Side-chain swaps in a minibinder against a bacterial DUF3806 protein

The target was a bacterial DUF3806 domain-containing protein, possibly represented here by a single domain. Its site combined a helical surface, neighbouring loops and a C-terminal tail of mixed hydrophobic and acidic character.

Target sequence: MQEKKKMQEKFDEFIFYIDDLVDEIKTAANVQGFNLDLSLQSLSDLAYYIRKNNIVNDQEHIAEFLNCWVYLGEVFRLHANGAEWTVGVNEPKNINYGLYYLTGYNEIDSEFIPILYVNNFAQSKDRLDNDFFYKLVQSSINPEPPVNLDYLPTEED

Starting minibinder, 87 residues: MKKKLKAALIEFDGFNKLAAELSEEIAKKVYEEFLDNEESPLSRHSKIIKYKDKTFLLIAPGFPGEPIDEELAKEVKKKVKEIVEKL

Here is the predicted structure of the unmutated complex.
Amino acid sequence: MQEKKKMQEKFDEFIFYIDDLVDEIKTAANVQGFNLDLSLQSLSDLAYYIRKNNIVNDQEHIAEFLNCWVYLGEVFRLHANGAEWTVGVNEPKNINYGLYYLTGYNEIDSEFIPILYVNNFAQSKDRLDNDFFYKLVQSSINPEPPVNLDYLPTEED
Amino acid sequence: MKKKLKAALIEFDGFNKLAAELSEEIAKKVYEEFLDNEESPLSRHSKIIKYKDKTFLLIAPGFPGEPIDEELAKEVKKKVKEIVEKL
């Protein structure tokens, strides 16, 4: 089947344009006084920028919505040792199917899927605050405490 | 004799997940009967992993950054136990 190859070709095009997408949001945010410099600290500004501009996953905001989750993903890639972008092409029922995400940063094949996180934040109104992305990235890179899969507790009735 | 499930509700990669240690055969059956469903919210970020020669089923009963959906987690755990007890 050629569908997997088409998804891979679109992903290669995405990779080619990542820097341009990041530059677009850096420029737009700078006009409003936000310095999106790809630091972990800039993630609070990203959150504020999304709320200030009511950036949601709809037709009016789709281009800015894309740039927001690409920005989050690039911050993650630059700070999570070993993280690389990929595309879900193997399991149509997996949440990652057709989505671009980061993996390779730990031994259990964890997946960091920025579009899901930005969408959740955008829809959350006041339930998630401006440190959401910072905490998310930090817990994804350095989970505390780490899950000890060797010693899961036995459930009692 | 009672089967005892080794499991814990954890926070990992921004998701609240139920991690359950199961044999590979049982984990695949649970995934196929319960999670491999286009209408199931539990299939969204659930998967079977291998770590140090053990098999784990990771089930994501909630969204990133949301409070743990404890009612869903209880339902998920109950369904896993029911499947395990039949096998």
């Amino acid at each position: 089947m050629q569908e997997k190859k088409k998804m891979q070709e679109k992903f290669d095009e995405f990779i080619f344009y990542i820097d341009d997408l990041v530059d677009e949001i850096k420029t737009a945010a700078n006009v409003q006084g936000f310095n999106l410099d790809l630091s972990l600290q800039s993630l609070s500004d990203l959150a504020y920028y999304i709320r200030k501009n009511n950036i949601v996953n709809d037709q009016e905001h789709i281009a800015e919505f894309l740039n927001c989750w690409v920005y989050l993903g690039e911050v993650f890639r630059l700070h999570a040792n070993g993280a690389e972008w990929t595309v879900g092409v193997n399991e149509p029922k997996n949440i990652n199917y057709g989505l671009y995400y980061l993996t390779g940063y730990n031994e259990i094949d964890s997946e960091f899927i920025p579009i899901l996180y930005v969408n959740n934040f955008a829809q959350s109104k006041d339930r998630l605050d401006n440190d959401f992305f910072y905490k998310l990235v930090q817990s994804s890179i350095n989970p505390e405490p780490p899950v000890n899969l060797d010693y899961l507790p036995t459930e009692e009735d | 004799m009672k089967k005892k499930l080794k499991a814990a509700l954890i926070e990992f990669d921004g998701f609240n997940k139920l991690a359950a240690e199961l044999s590979e055969e049982i984990a695949k059956k649970v995934y196929e009967e319960f999670l491999d469903n286009e209408e199931s919210p539990l299939s969204r970020h659930s998967k079977i992993i291998k770590y140090k020669d053990k098999t784990f089923l990771l089930i994501a009963p909630g969204f990133p950054g949301e409070p743990i959906d404890e009612e869903l987690a209880k339902e998920v755990k109950k369904k896993v136990k029911e499947i395990v007890e039949k096998l």

The starting binder met the target's tail from Leu149 to Glu155, the loops around Ile95 and Ile108, and the helical residues Tyr117 and Asn120. Every residue named here with a number above 87 belongs to the target, and the rest to the binder. All structures and outcomes came from prediction, with no affinity measured. Each design was compared with its parent, the best design up to that point.

1. K6S+H45F+Y51Q+K77L scored below the parent. Binder Tyr51 had rested against target Ile108 and Leu149, His45 had met Ile95, and Lys77 had paired with Glu155. The variant could not be placed reliably. Losing an aromatic ring and a complementary charge was a plausible cost, though no swap was isolated.

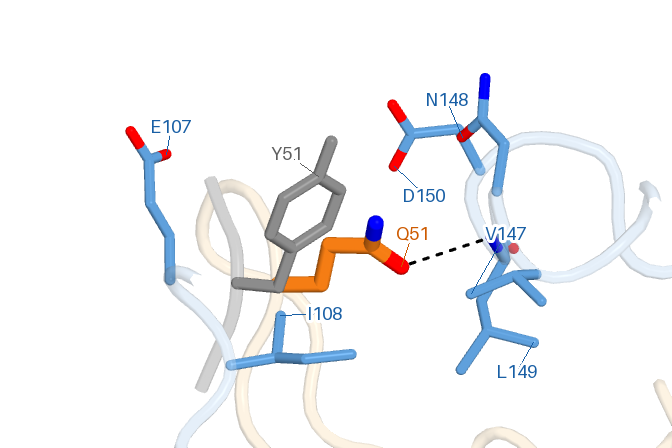
Y51Q near Ile108 and Leu149, with the old side chain in gray, the new one in orange and target residues in blue. Throughout, dashed lines are the polar contacts of just the one model drawn; a bond that most other predictions lack is treated as absent in the text.

2. I10K+K47Y+K52Q+F56R also fell below the parent, and its position on the target was uncertain. Binder Phe56 had lain against Leu149 and Leu152, Lys52 had formed a salt bridge with Asp150, and Lys47 had hydrogen-bonded to the Asp109 backbone. Arginine may have suited the leucines poorly, since burying a charge means stripping away its water.

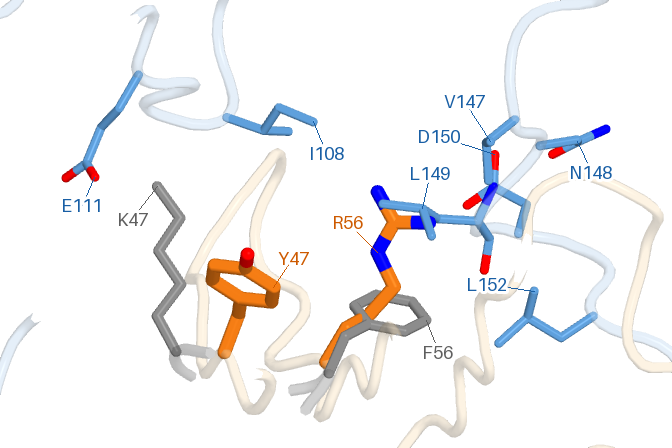
K47Y and F56R, laid onto the parent's pose, with target Ile108, Leu149 and Leu152.

3. With A7L+F56E, the score was below the parent's. Binder Ala7 had bonded to Pro153 through its backbone, which leucine could in principle also do. Suspicion therefore fell more on the glutamate facing Leu149 and Leu152, although no dependable model of the complex emerged to confirm it.

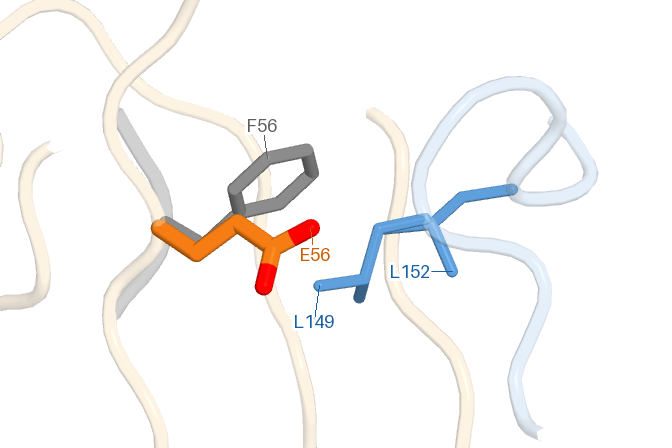
F56E, laid onto the parent's pose, beside target Leu149 and Leu152.

4. A7T+K52N came in below the parent and gave no trustworthy placement. Asparagine, shorter than lysine and neutral, could not reproduce the salt bridge to target Asp150. Threonine also added branching beside the backbone bond to Pro153, so either swap could have mattered.

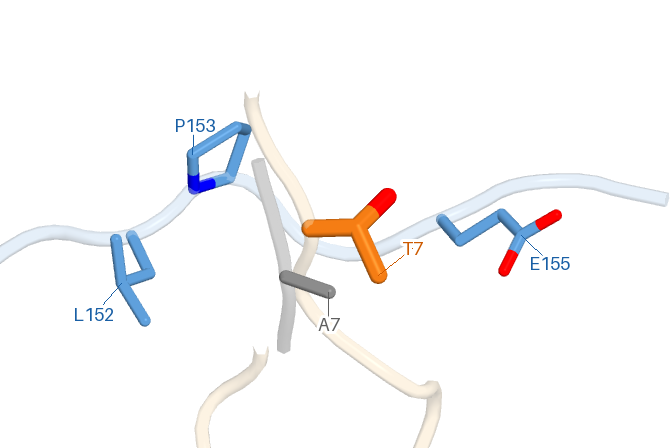
A7T, laid onto the parent's pose, near target Leu152, Pro153 and Glu155.

5. The pair F15L+K47Y scored below the parent. Binder Phe15 had only grazed Leu116 and Tyr117, while Lys47 had donated a hydrogen bond to the Asp109 backbone. A rigid tyrosine might not reach where the flexible lysine did, but the new complex was too uncertain to tell.

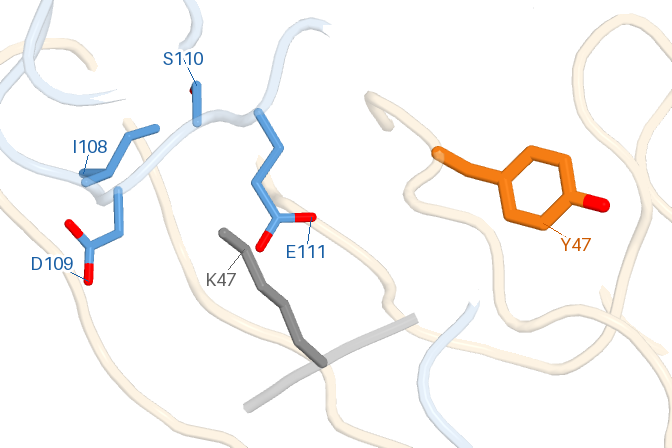
K47Y, laid onto the parent's pose, beside target residues Ile108 to Glu111.

6. A7H+F12E scored above the parent and replaced it. His7 kept the backbone bond to Pro153 and added packing against Glu155. Where Phe12 had leaned on Ile108 and Ser110, Glu12 hydrogen-bonded to the serine. Binder Lys6 also gained contact with Thr154, while Lys47 lost its bond to Asp109. Both new side chains offered polar groups to polar neighbours, and either may have helped.

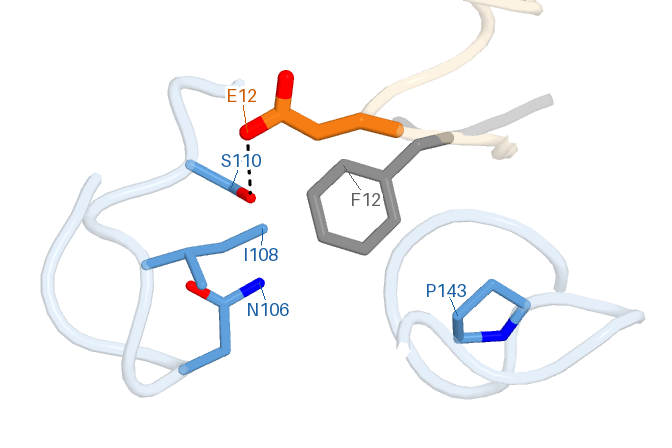
F12E with target Asn106, Ile108, Ser110 and Pro143.

7. K6Y+H7Y+K52Y dropped far below the new parent. All three original residues had engaged the target's tail: Lys6 at Thr154, His7 at Pro153 and Glu155, and Lys52 at Asp150. No reliable pose was found. Exchanging positive charges for bulky rings probably made a poorer match to this acidic segment.

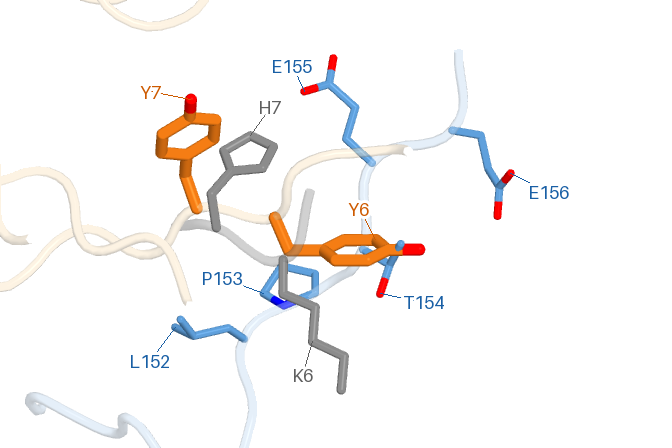
K6Y and H7Y, laid onto the parent's pose, along target residues Leu152 to Glu156.

8. The score for L5K+K47N+K81I lay far below the parent's. Target Glu155 had made a backbone bond with binder Leu5 and a salt bridge with Lys81, whereas Lys47 had been only marginally involved. Isoleucine removed the charge needed for that bridge, a possible cause, though the variant's placement remained unresolved.

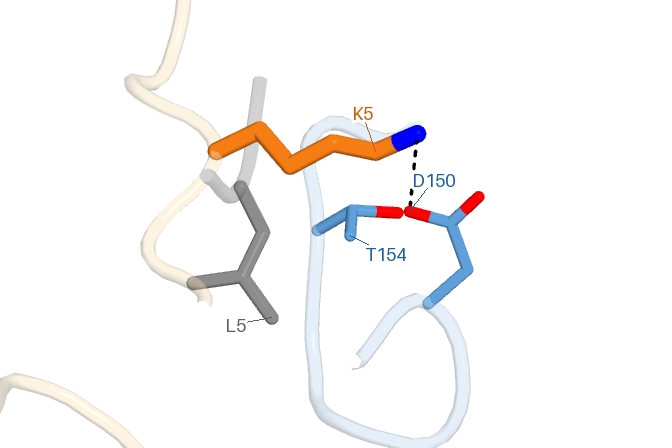
L5K with target Asp150 and Thr154.

9. F15L+E21R+H45N scored below the parent. Asn45 merely brushed Ile95, where histidine had packed, and Leu15 lost even the faint contact with Tyr117; position 21 stayed peripheral. Lys47 regained its bond to Asp109, but Leu5 lost its backbone bond to Glu155. The smaller side chains may have covered the target less well than the rings had.

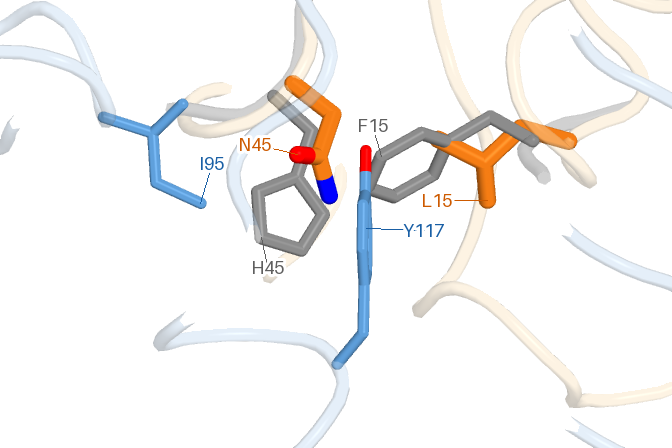
H45N and F15L with target Ile95 and Tyr117.

10. A20V+P61V rose above the parent and was carried forward. Direct contacts did not explain this: position 20 still only skimmed Leu152, and position 61 had no consistent partner. Elsewhere, Phe15 settled against Tyr117 and Pro64 against Leu136, while hydrogen bonds to target Glu107 and Glu111 disappeared, as did Lys6 packing on Thr154. The valines may have changed how the binder sat.

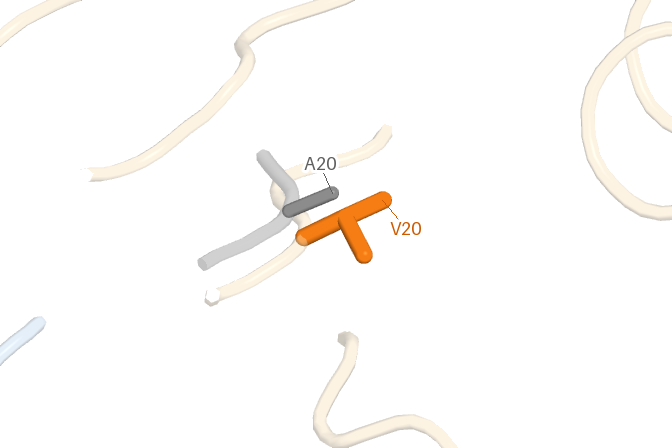
A20V, with no target residue near enough to be drawn.

11. E11Y+D13L+E66Y finished far below the parent, without a credible bound arrangement. Binder Asp13 had hydrogen-bonded to Tyr105 and Ser140, and Glu66 had paired with Arg127; Glu11 had made only glancing contacts. Leucine's side chain cannot form hydrogen bonds and tyrosine lacks the negative charge, so lost polar pairing was a likely cause.

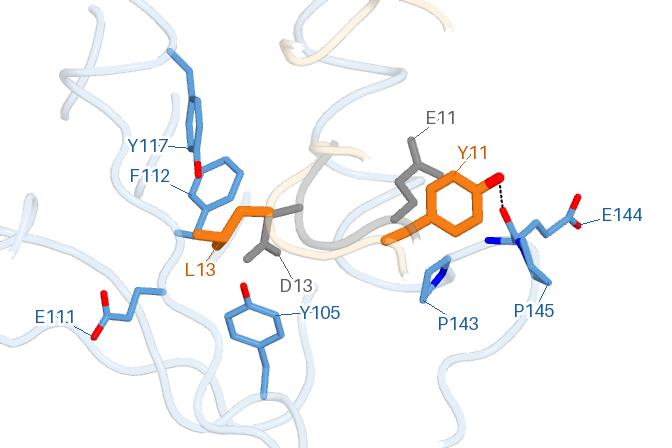
D13L and E11Y among target Tyr105, Glu111, Tyr117 and Pro143.

12. R44G+K54M+F56I scored below the parent. Ile56 still met Leu149 and Leu152, Met54 traded a hydrogen bond to the Asp150 backbone for packing, and Gly44 exchanged packing against Ile95 for a backbone bond. Binder Tyr51 and Lys77 even gained interactions, so the contacts gave no clear reason for the decline.

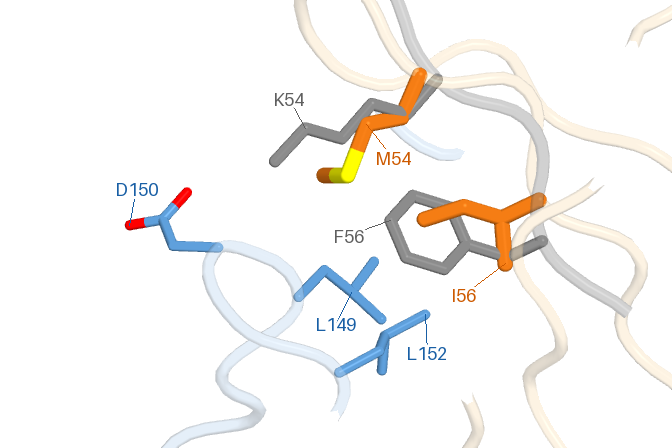
F56I and K54M beside target Leu149, Asp150 and Leu152.

13. With E21D+R44Y, the design again scored below the parent. Tyr44 lay against Ile95 as arginine had, and Asp21 remained at the fringe of Leu152. A hydrogen bond from the binder's Gly14 backbone to Ser139 was lost, suggesting an indirect effect.

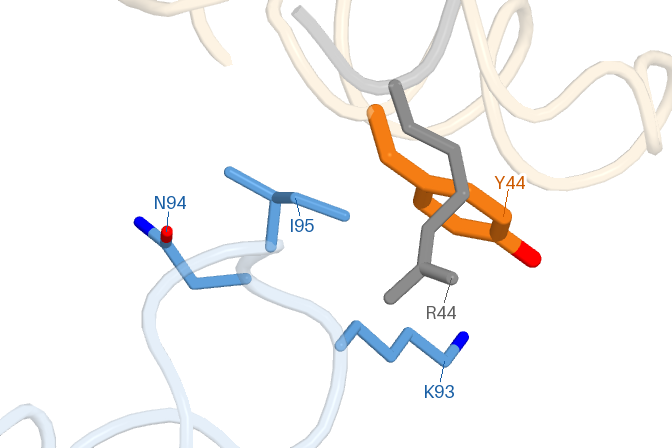
R44Y beside target Lys93, Asn94 and Ile95.

14. A8G+E11Q+E12V+V84I scored above the parent and took its place. Val12 gave up the hydrogen bond to Ser110, Gly8 and Gln11 touched the target only lightly, and Ile84 made no lasting contact. Binder Ile10 gained packing on Val147, while Asp13 switched its bonds from Tyr105 and Ser140 to Glu111 and Tyr117. Removing two negative charges near an acidic target may have helped; the Ser110 bond, at least, was dispensable in this combination.

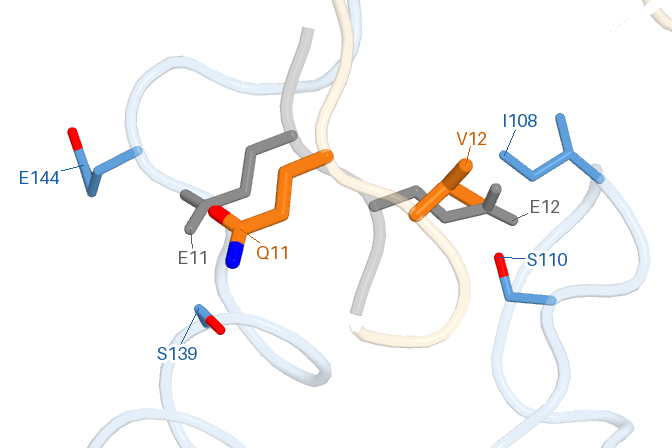
E11Q and E12V with target Ile108, Ser110, Ser139 and Glu144.

15. L5Y+P64S fell far below the parent. Tyr5 kept the backbone pairing with Glu155 and added packing there. Ser64, however, only grazed Ser139, whereas proline had nestled against Tyr117 and Phe132 with its backbone bonded to Asn120. Binder Lys54 also lost its bond to Asp150. The contacts pointed mainly to the loss of proline, whose ring both stiffens a loop and fits against aromatic faces.

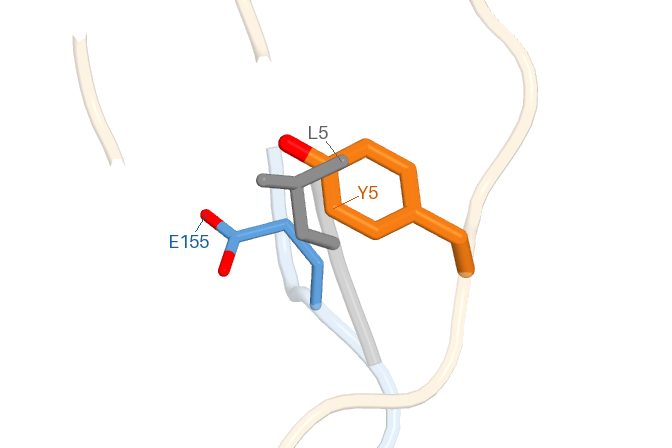
L5Y beside target Glu155.

16. I10V+N16G+L35K came out above the parent and was kept. Lys35 preserved the packing against target Lys93 and added a hydrogen bond to its backbone, illustrating how lysine can offer both a hydrocarbon stem and a donor tip. Val10 retained Val147 but released Leu149, and Gly16 had no steady partner. Val12 gained contact with Val147, and Phe15 and Pro64 with Leu116, so the benefit may have been shared.

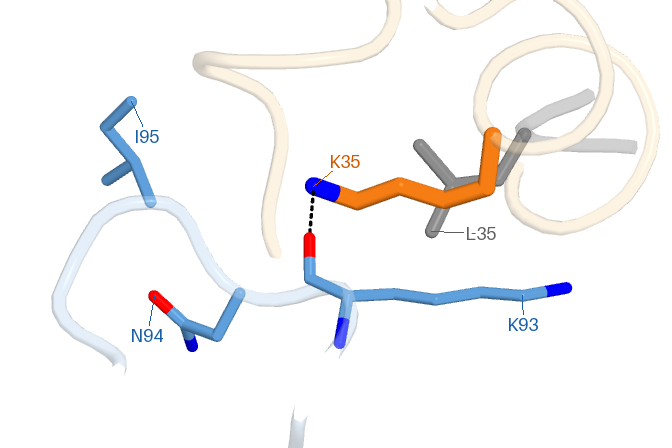
L35K with target Lys93, Asn94 and Ile95.

17. K6N+R44V scored far below the parent. Binder Lys6 had rested on Thr154, while Arg44 had only brushed Ile95, and the variant could not be positioned with confidence. Such modest contacts hardly explained so large a fall, although removing two positive charges may have reduced the expected attraction to the acidic target.

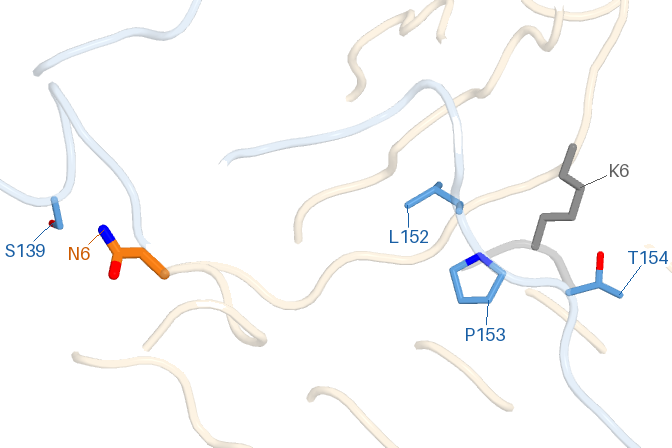
K6N, laid onto the parent's pose, near target Leu152, Pro153 and Thr154.

Design 16 was the best overall, scoring far above the start with a confidently predicted interface. Relative to the start, it carried A7H+A8G+I10V+E11Q+F12V+N16G+A20V+L35K+P61V+V84I.

Final sequence: MKKKLKHGLVQVDGFGKLAVELSEEIAKKVYEEFKDNEESPLSRHSKIIKYKDKTFLLIAVGFPGEPIDEELAKEVKKKVKEIIEKL

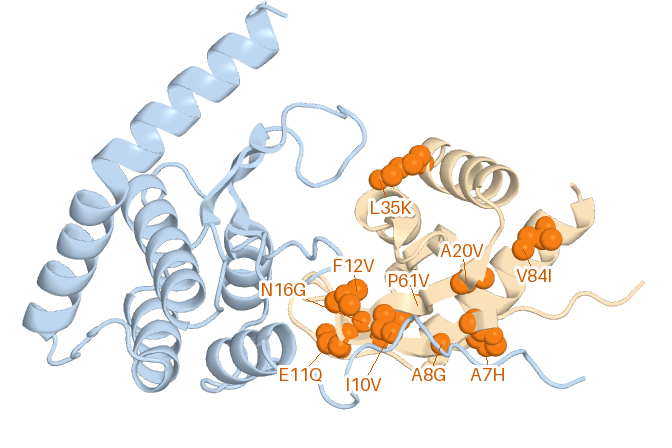
The final complex, with the target in pale blue, the binder in pale orange and side chains that differ from the start as orange spheres.

Because every design combined swaps, the preferences of single positions remained inferences. Along the target's tail, the predictions favored backbone pairing from binder positions 5 and 7 to Glu155 and Pro153, with leucine and histidine in those places. Lysines supported this pairing: Lys6 against Thr154, Lys52 opposite Asp150, and Lys77 and Lys81 opposite Glu155. Aromatic Tyr51 and Phe56 covered the hydrophobic group of Ile108, Leu149 and Leu152, while valines at 10 and 12 sufficed for Val147.

Away from the tail, the predictions favored Pro64 and Phe15 against the helix bearing Leu116 and Tyr117, a hydrogen-bonding aspartate at 13, and acidic Glu66 and Asp36 facing Arg127 and Lys93. Lys35 and Lys47 reached the target's backbone, and His45 covered Ile95. The swaps to avoid, judging by the lower-scoring designs, were those that removed lysines facing the tail, put a charge at 56, replaced Pro64 or Arg44, or stripped the acidic groups from 13 and 66.